# Mutations in a nanobody designed against dynein light chain

The target was dynein light chain from Sphaeropleales.

Target sequence: MASGVELRKAVIKNADMSEEMQADAVDCATQALEKYNIEKDIAAYIKKEFDKKYNPTWHCIVGRNFGSYVTHETKHFIYFYLGQVAILLFKSG

Starting nanobody, numbered sequentially like the target: QVQLVESGGGLVQAGGSLRLSCAASGSNFRLYGMGWYRQAPGKQRELVAAITPKGGAKYADSVKGRFTLSRDNAKNTVYLQMNSLKPEDTAVYYCNVLSDDDYWGQGTQVTVSS

Co-folded model of the target and the binder:
């Protein structure tokens, strides 16, 4: 593939999270999708990076078609698409 | 409503430099990636550089090492520094927000003469 640059569109569907942290989530997910093809590895990468930067305990779900219902700490929840991949990231612990 | 205003284009000799600016308004700019596209006459619009919300930049192979993309979230502005310009860089350059929105400005013309 020598044709050009690819960067996936972000669509934030629901967020209870500071703008700086939301920007970090989009950035982190972009890096994860560049490094990994398997959804569980993408989720692990994002969770681990957020645990490092924002303290444990984060949870991350990555997929294309899933339902979810979670309890999260106030200001520590985001649900977004990056391209066609849905990413749920929240802190609960 | 997103409004995008590109500026900084012009006529420059091969080997020269230009710095393009894109000012965005009416959006939550800092949450989204931004892209610079170009379109030469008779060609399809192509993405040449893109930048993540926190500043991670990627480039098309044809411009790597010559173009640098940066952003100033406080000013809602992205910048494309274009160095070592070649005649094949001649195009109208557009910026765009990498989100659901599909808004385009008028673009800014870059013409590189030999």
């Amino acid at each position: 593939m020598a044709s050009g640059v690819e960067l996936r569109k972000a669509v934030i569907k629901n967020a209870d999270m500071s703008e700086e942290m939301q920007a970090d989530a989009v950035d982190c997910a972009t890096q994860a999708l560049e490094k990994y093809n398997i959804e569980k590895d993408i989720a692990a990468y994002i969770k681990k990076e957020f645990d490092k930067k924002y303290n444990p305990t984060w949870h991350c779900i990555v997929g294309r078609n899933f339902g979810s219902y979670v309890t999260h700490e106030t200001k520590h929840f985001i649900y977004f698409y990056l391209g066609q991949v849905a990413i749920l990231l929240f802190k609960s612990g | 409503q997103v409004q995008l205003v590109e500026s900084g284009g012009g006529l420059v000799q091969a080997g020269g430099s230009l710095r393009l600016s894109c000012a965005a308004s009416g959006s939550n700019f800092r949450l989204y990636g931004m892209g610079w596209y170009r379109q030469a006459p008779g060609k399809q619009r192509e993405l040449v550089a893109a930048i993540t919300p926190k500043g991670g930049a990627k480039y098309a192979d044809s411009v790597k090492g010559r173009f640098t993309l940066s952003r100033d979230n406080a000013k809602n502005t992205v910048y494309l520094q274009m160095n070592s310009l070649k005649p094949e860089d001649t195009a109208v350059y557009y910026c765009n927000v990498l989100s659901d929105d599909d808004y385009w400005g008028q673009g800014t013309q870059v013409t590189v003469s030999s």

Binding was never measured, and all structures and effects described here are computational predictions.

## Round 1: N28R and L98Y

In the binder's CDR1, N28 hydrogen-bonded to target E19. In CDR3, L98 packed against target L7 and K9 and formed a backbone-to-backbone hydrogen bond with A10. For the N28R/L98Y variant, predicted binding improved, and it became the parent, the best design so far and the base for further mutations.

R28 only grazed target I12, E19 and Q22. Y98 kept the backbone bond and lay against target E6 and L7, while binder framework residue L47 also gained contact with E6. The aromatic ring may have covered this target loop better than leucine, although neither mutation was tested alone.

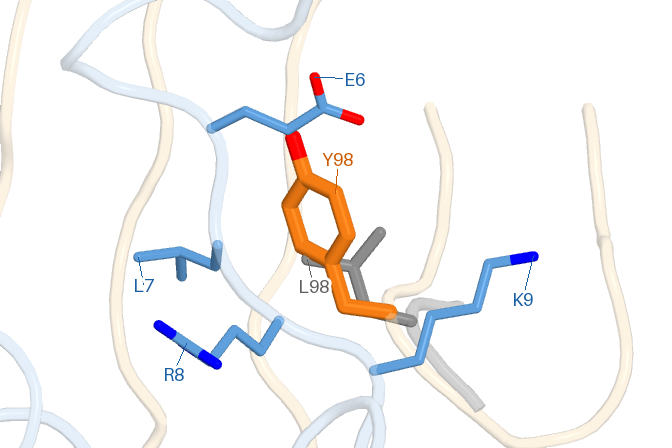
L98Y near target E6, L7, R8 and K9, with the old side chain in gray, the new one in orange and target residues in blue. In every panel, a dashed line is a polar contact in that particular model; only those that persist from model to model count as bonds in the text.

## Round 2: Y32I and A50F

Binder Y32 in CDR1 rested on target A10, and A50 in CDR2 on target L7. Together, Y32I and A50F made predicted binding much weaker.

The variant could not be placed reliably on the target. Phenylalanine may have been too bulky for the space beside L7, or isoleucine a poor substitute for the ring over A10.

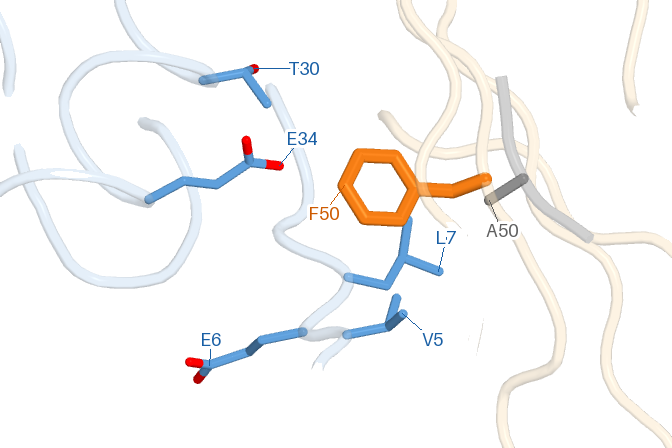
A50F near target V5, E6, L7, T30 and E34.

## Round 3: K54L

Binder K54 in CDR2 lay along a target helix at A23, D24 and D27. It formed a salt bridge with D24 and a backbone hydrogen bond to D27, but also sat near the like-charged target K53. For predicted binding, K54L was strongly detrimental.

No dependable binding mode emerged. Leucine cannot pair with D24, and that loss may have mattered in this parent.

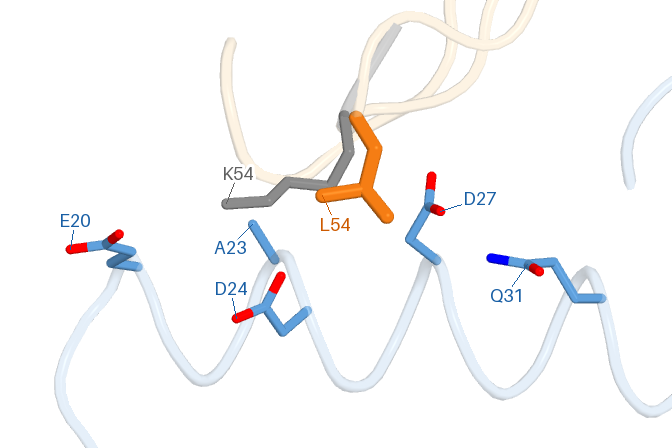
K54L overlaid on the parent's pose, near target E20, A23, D24, D27 and Q31.

## Round 4: K54Q and S99G

The parent's K54, salt-bridged to target D24, was changed to glutamine. Binder S99 in CDR3, which only brushed target K9 and A10, was changed to glycine. In silico, the pair lowered affinity sharply.

The position of the binder was left uncertain. Glutamine is polar but lacks lysine's charge, and glycine may also have loosened CDR3 beside its backbone bond to target A10.

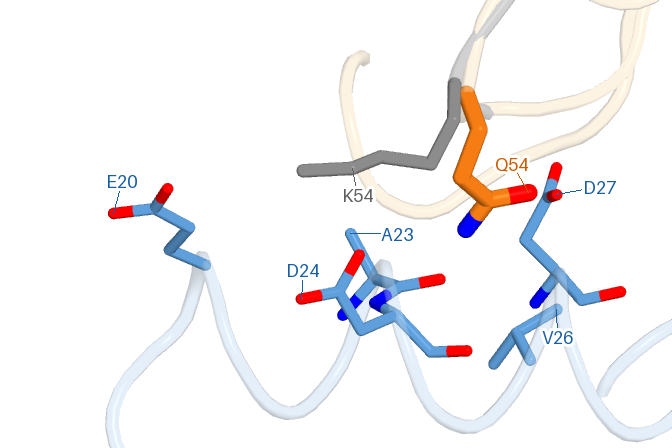
K54Q overlaid on the parent's pose, near target E20, A23, D24, V26 and D27.

## Round 5: Y98W

Binder Y98 packed against target E6 and L7, with its backbone bonded to A10. With Y98W, the design ranked far below the parent in predicted binding.

The model found no convincing arrangement for the complex. Tryptophan's larger ring system may not have fitted along the target loop while leaving the backbone bond in place.

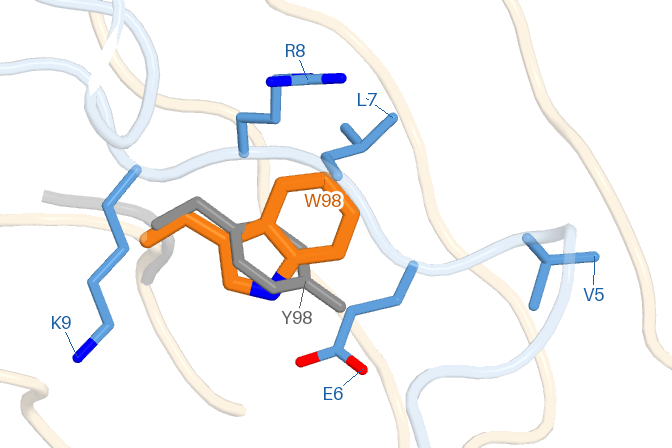
Y98W overlaid on the parent's pose, near target V5, E6, L7, R8 and K9.

## Round 6: R30G and K54L

Binder R30 in CDR1 formed a salt bridge with target E19, and K54 formed one with target D24. With R30G and K54L in place, the binder was predicted to outbind the parent, and both were carried forward.

G30 made only faint contact with target A23. L54 retained the packing on target A23, D24 and D27 and the backbone bond to D27, without placing a positive charge near target K53. Since K54L alone had fared badly, its effect evidently depended on position 30. Glycine may have let CDR1 settle differently, but the contacts did not explain why giving up both salt bridges was favorable.

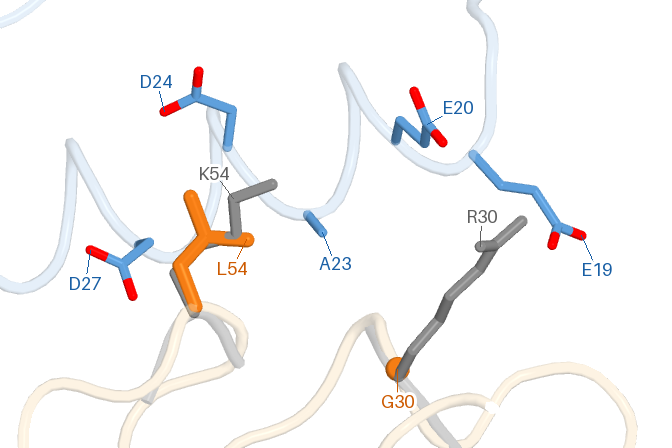
K54L and R30G near target E19, E20, A23, D24 and D27.

## Round 7: Y59K and D102E

Binder Y59 in CDR2 lightly touched target V5, and D102 in CDR3 formed a salt bridge with target K9. The Y59K/D102E variant was predicted to bind worse than the parent.

Neither new residue held a consistent contact with the target. Glutamate preserves the charge but is longer and more flexible, which may have disrupted the pairing with K9. A contribution from Y59K could not be excluded.

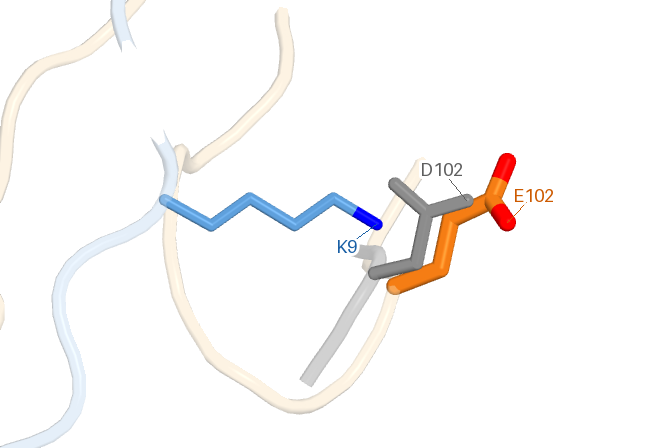
D102E near target K9.

## Round 8: L31I

Binder L31 in CDR1 packed against target E19, Q22 and A23. L31I made predicted binding stronger and was kept in the new parent.

I31 preserved those helix contacts and added target I12 on the neighboring strand. The two side chains are the same size, so isoleucine's branching closer to the backbone probably gave a better fit between helix and strand.

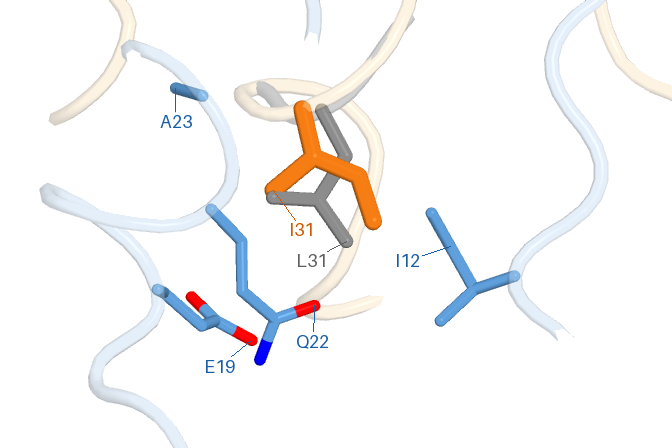
L31I near target I12, E19, Q22 and A23.

## Round 9: R28S and L54R

In this parent, binder R28 hydrogen-bonded to target Q22, and L54 lay against target A23, D24 and D27. As far as modelled binding went, R28S with L54R was detrimental.

S28 made only marginal contact with target E19. R54 kept the backbone bond to target D27 and formed salt bridges with E20 and D24, but brought a positive charge close to target K53. That repulsion, the lost bond to Q22, or both may have outweighed the new ion pairs.

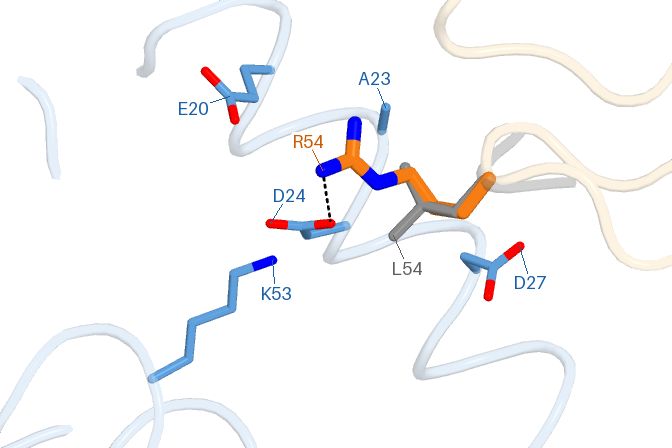
L54R near target E20, A23, D24, D27 and K53.

## Round 10: Y32V and T52F

Binder Y32 rested on target A10, while T52 in CDR2 packed against target L7 and hydrogen-bonded to D27. In silico, Y32V with T52F greatly reduced affinity.

No trustworthy complex was obtained. Phenylalanine adds bulk and lacks the hydroxyl that threonine can offer D27, while valine removes the ring at position 32. Either could have been responsible.

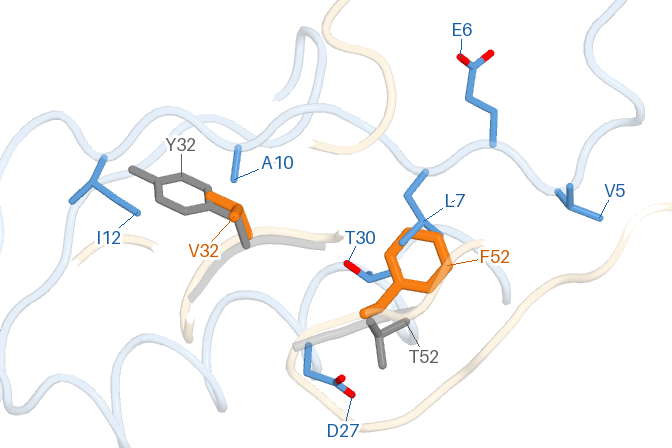
T52F and Y32V overlaid on the parent's pose, near target L7, A10, I12, D27 and T30.

## Round 11: K58M

Binder K58 in CDR2 packed against target V5 and formed a salt bridge with E34. With K58M, the design ranked below the parent in predicted binding.

M58 contacted target L7 instead, and binder L47 also lost its contact with V5. Methionine resembles lysine's aliphatic stem but has no charge, suggesting that the pairing with E34 helped hold this edge of the interface together.

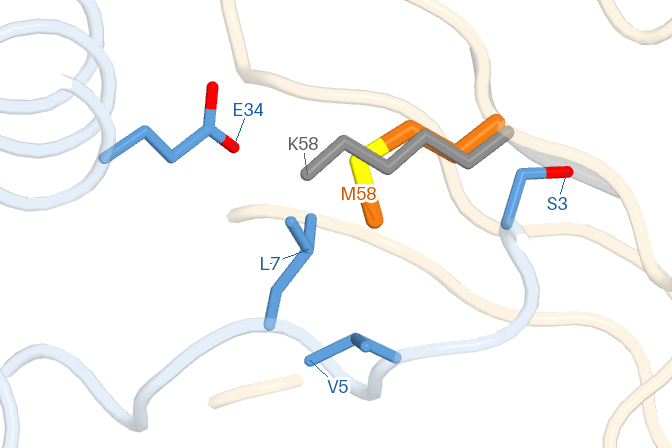
K58M near target S3, V5, L7 and E34.

## Round 12: Y32F and G33N

In the binder's CDR1, Y32 rested on target A10, and G33 scarcely reached target L7. With Y32F and G33N in place, the binder was predicted to outperform the parent and replaced it.

F32 kept the contact with A10. N33 packed against L7 and hydrogen-bonded to target T30 and the backbone of target R8. Binder Y98 gained packing on R8 and K9, whereas binder Y37 lost a hydrogen bond to target E6 and binder T52 lost contact with L7. Asparagine plausibly filled a gap and linked the target's loop and helix, although its effect was not separated from that of Y32F.

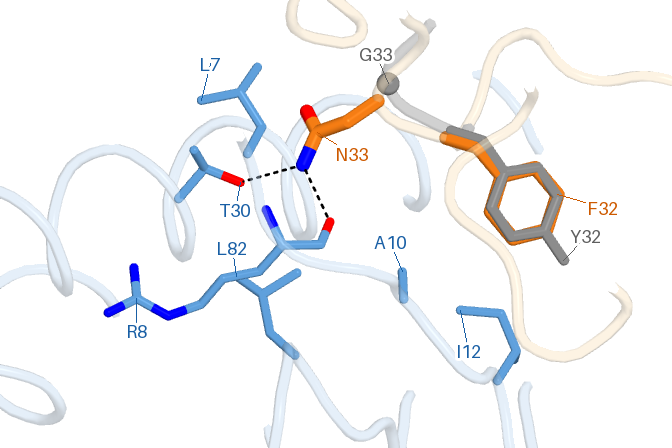
G33N and Y32F near target L7, R8, A10, I12, T30 and L82.

## Round 13: L54H

Binder L54 now packed against target D24 and D27, with its backbone bonded to D27. For the L54H variant, predicted binding was far worse.

H54 retained these contacts and added packing on target A23 and a hydrogen bond to D24. Elsewhere, binder K58 lost a hydrogen bond to the backbone of target G4. The rigid ring may have shifted CDR2, but the contacts did not account for so large a decline.

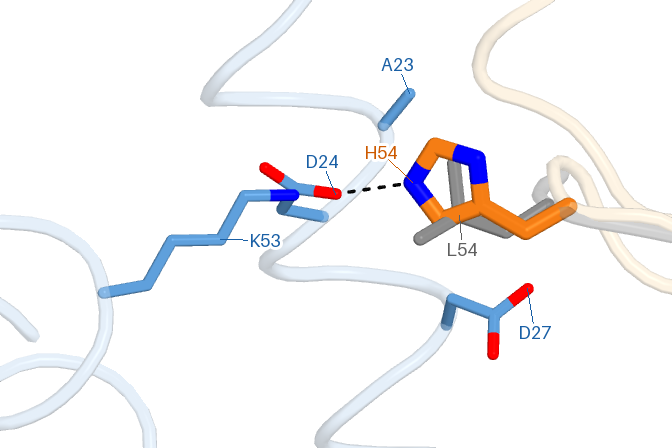
L54H near target A23, D24, D27 and K53.

## Round 14: L54V and Y98H

Binder L54 lay on target D24 and D27, and Y98 covered target L7, R8 and K9. L54V with Y98H made predicted binding much weaker.

V54 touched only D27 and lost the backbone bond to it, although binder T52 gained packing there. H98 kept its backbone bond to target A10 and added a hydrogen bond to the backbone of L7, but no longer packed against R8. Both replacements were smaller and probably covered the target less well.

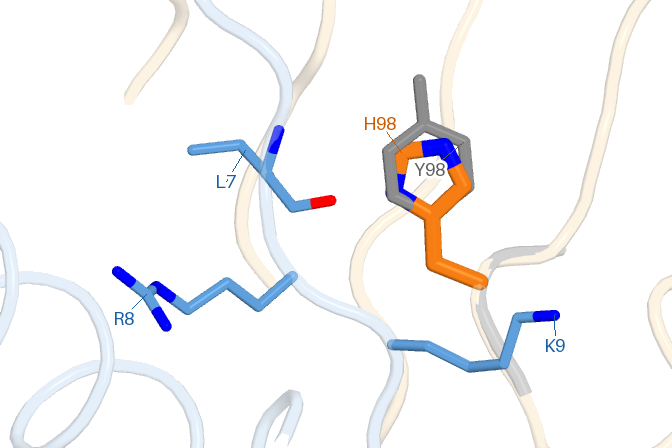
Y98H near target L7, R8 and K9.

## Round 15: P53Y and K58S

Binder P53 in CDR2 sat against target A23, V26 and D27. Binder K58 packed on target V5, paired with E34 and hydrogen-bonded to the backbone of G4. For computed binding, P53Y with K58S was highly detrimental.

The binder had no well-defined placement. Tyrosine may have crowded the helix and removed proline's restraint on the loop, while serine could not replace lysine's reach or charge.

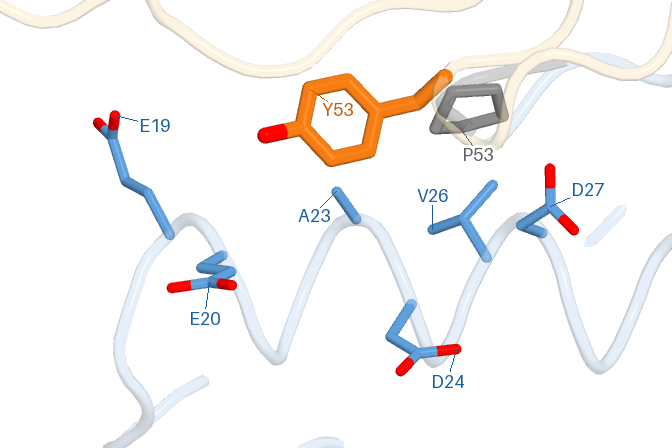
P53Y overlaid on the parent's pose, near target E19, E20, A23, D24, V26 and D27.

## Round 16: I31F

Binder I31 fitted against target I12, E19, Q22 and A23. In silico, I31F lowered affinity for the target.

F31 touched the same residues, so the contacts offered no direct explanation. Together with the earlier preference for isoleucine over leucine, this suggested that the site responded to shape rather than to added hydrophobic bulk.

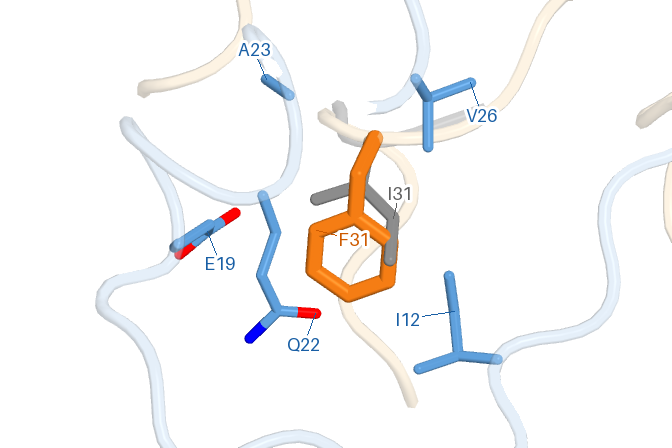
I31F near target I12, E19, Q22, A23 and V26.

## Round 17: I31T and P53R

Binder I31 bridged target I12 and the helix around Q22, and binder P53 lay further along that helix at A23, V26 and D27. With I31T and P53R, the design ranked far below the parent in predicted binding.

The model did not settle on a credible complex. Threonine is smaller and more polar than isoleucine, and arginine is long and charged, so either may have spoiled the close nonpolar packing.

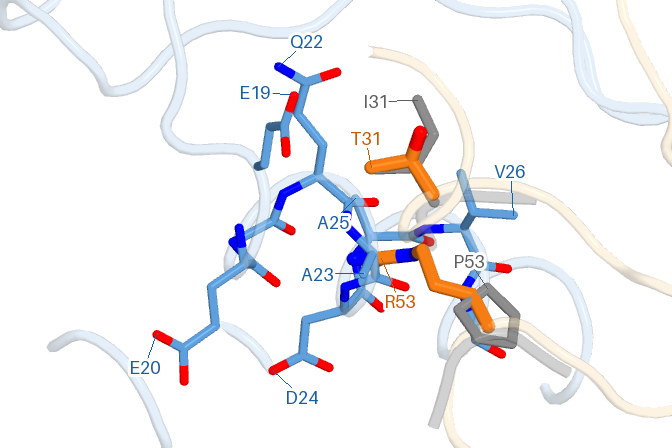
P53R and I31T overlaid on the parent's pose, near target E19, Q22, A23, D24, V26 and D27.

## Round 18: L54V

Binder L54, which packed on target D24 and D27 and bonded to D27 through its backbone, was changed to valine alone. With L54V in place, the binder was predicted to underperform the parent by a wide margin.

Its pose could not be assigned with confidence. L54V was thus sufficient for a large predicted loss without Y98H. Valine's short, branched side chain may have failed to reach D24 and disturbed the backbone bond, as the round 14 structure suggested.

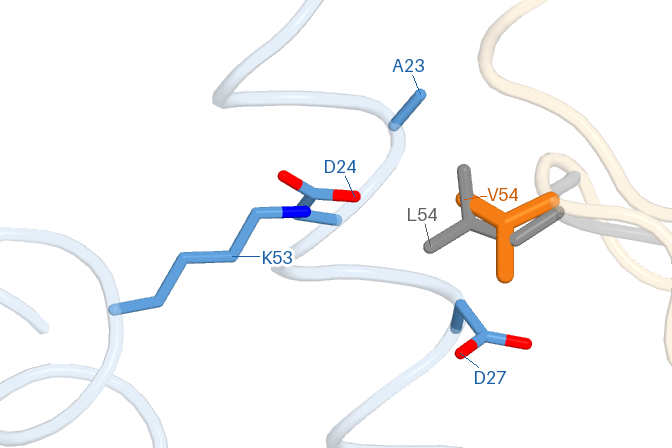
L54V near target A23, D24, D27 and K53.

## Final design

The best design came from round 12 and carried N28R, R30G, L31I, Y32F, G33N, K54L and L98Y. It was predicted to bind far better than the starting nanobody, with a confidently modelled interface.

Final sequence: QVQLVESGGGLVQAGGSLRLSCAASGSRFGIFNMGWYRQAPGKQRELVAAITPLGGAKYADSVKGRFTLSRDNAKNTVYLQMNSLKPEDTAVYYCNVYSDDDYWGQGTQVTVSS

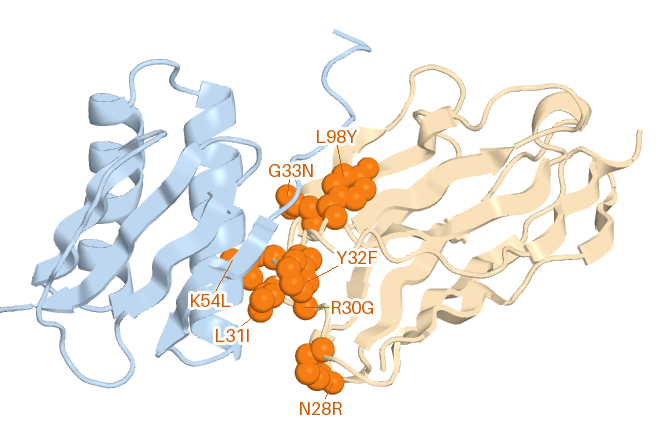
The final complex, with the target in pale blue, the binder in pale orange and side chains that differ from the start as orange spheres.

## What the predictions favored

Along the target's N-terminal loop and the following strand, the predictions favored aromatic packing supported by hydrogen bonds to the backbone. Binder Y98 covered target L7 to K9 and bonded to A10, where binder F32 also rested. The small polar N33 linked target R8 and T30. Binder L47, A50 and D100 added packing on target V5 and E6, on L7, and on V11, respectively.

On the target helix, the predictions favored closely fitting nonpolar side chains despite the acidic surface: isoleucine at binder position 31, proline at 53 and leucine at 54, the last only when accompanied by G30. Binder T52 and the backbone of L54 supplied hydrogen bonds to target D27. Charge pairs were retained at the edges, between binder K58 and target E34 and between binder D102 and target K9.

The predictions argued against phenylalanine at binder position 31, histidine or valine at 54, methionine at 58 and tryptophan at 98. Variants with small aliphatic residues at 32 or bulky ones at 50, 52 or 53 also fared poorly, although these were tested only in pairs. Additional salt bridges or hydrogen bonds did not by themselves ensure better predicted binding.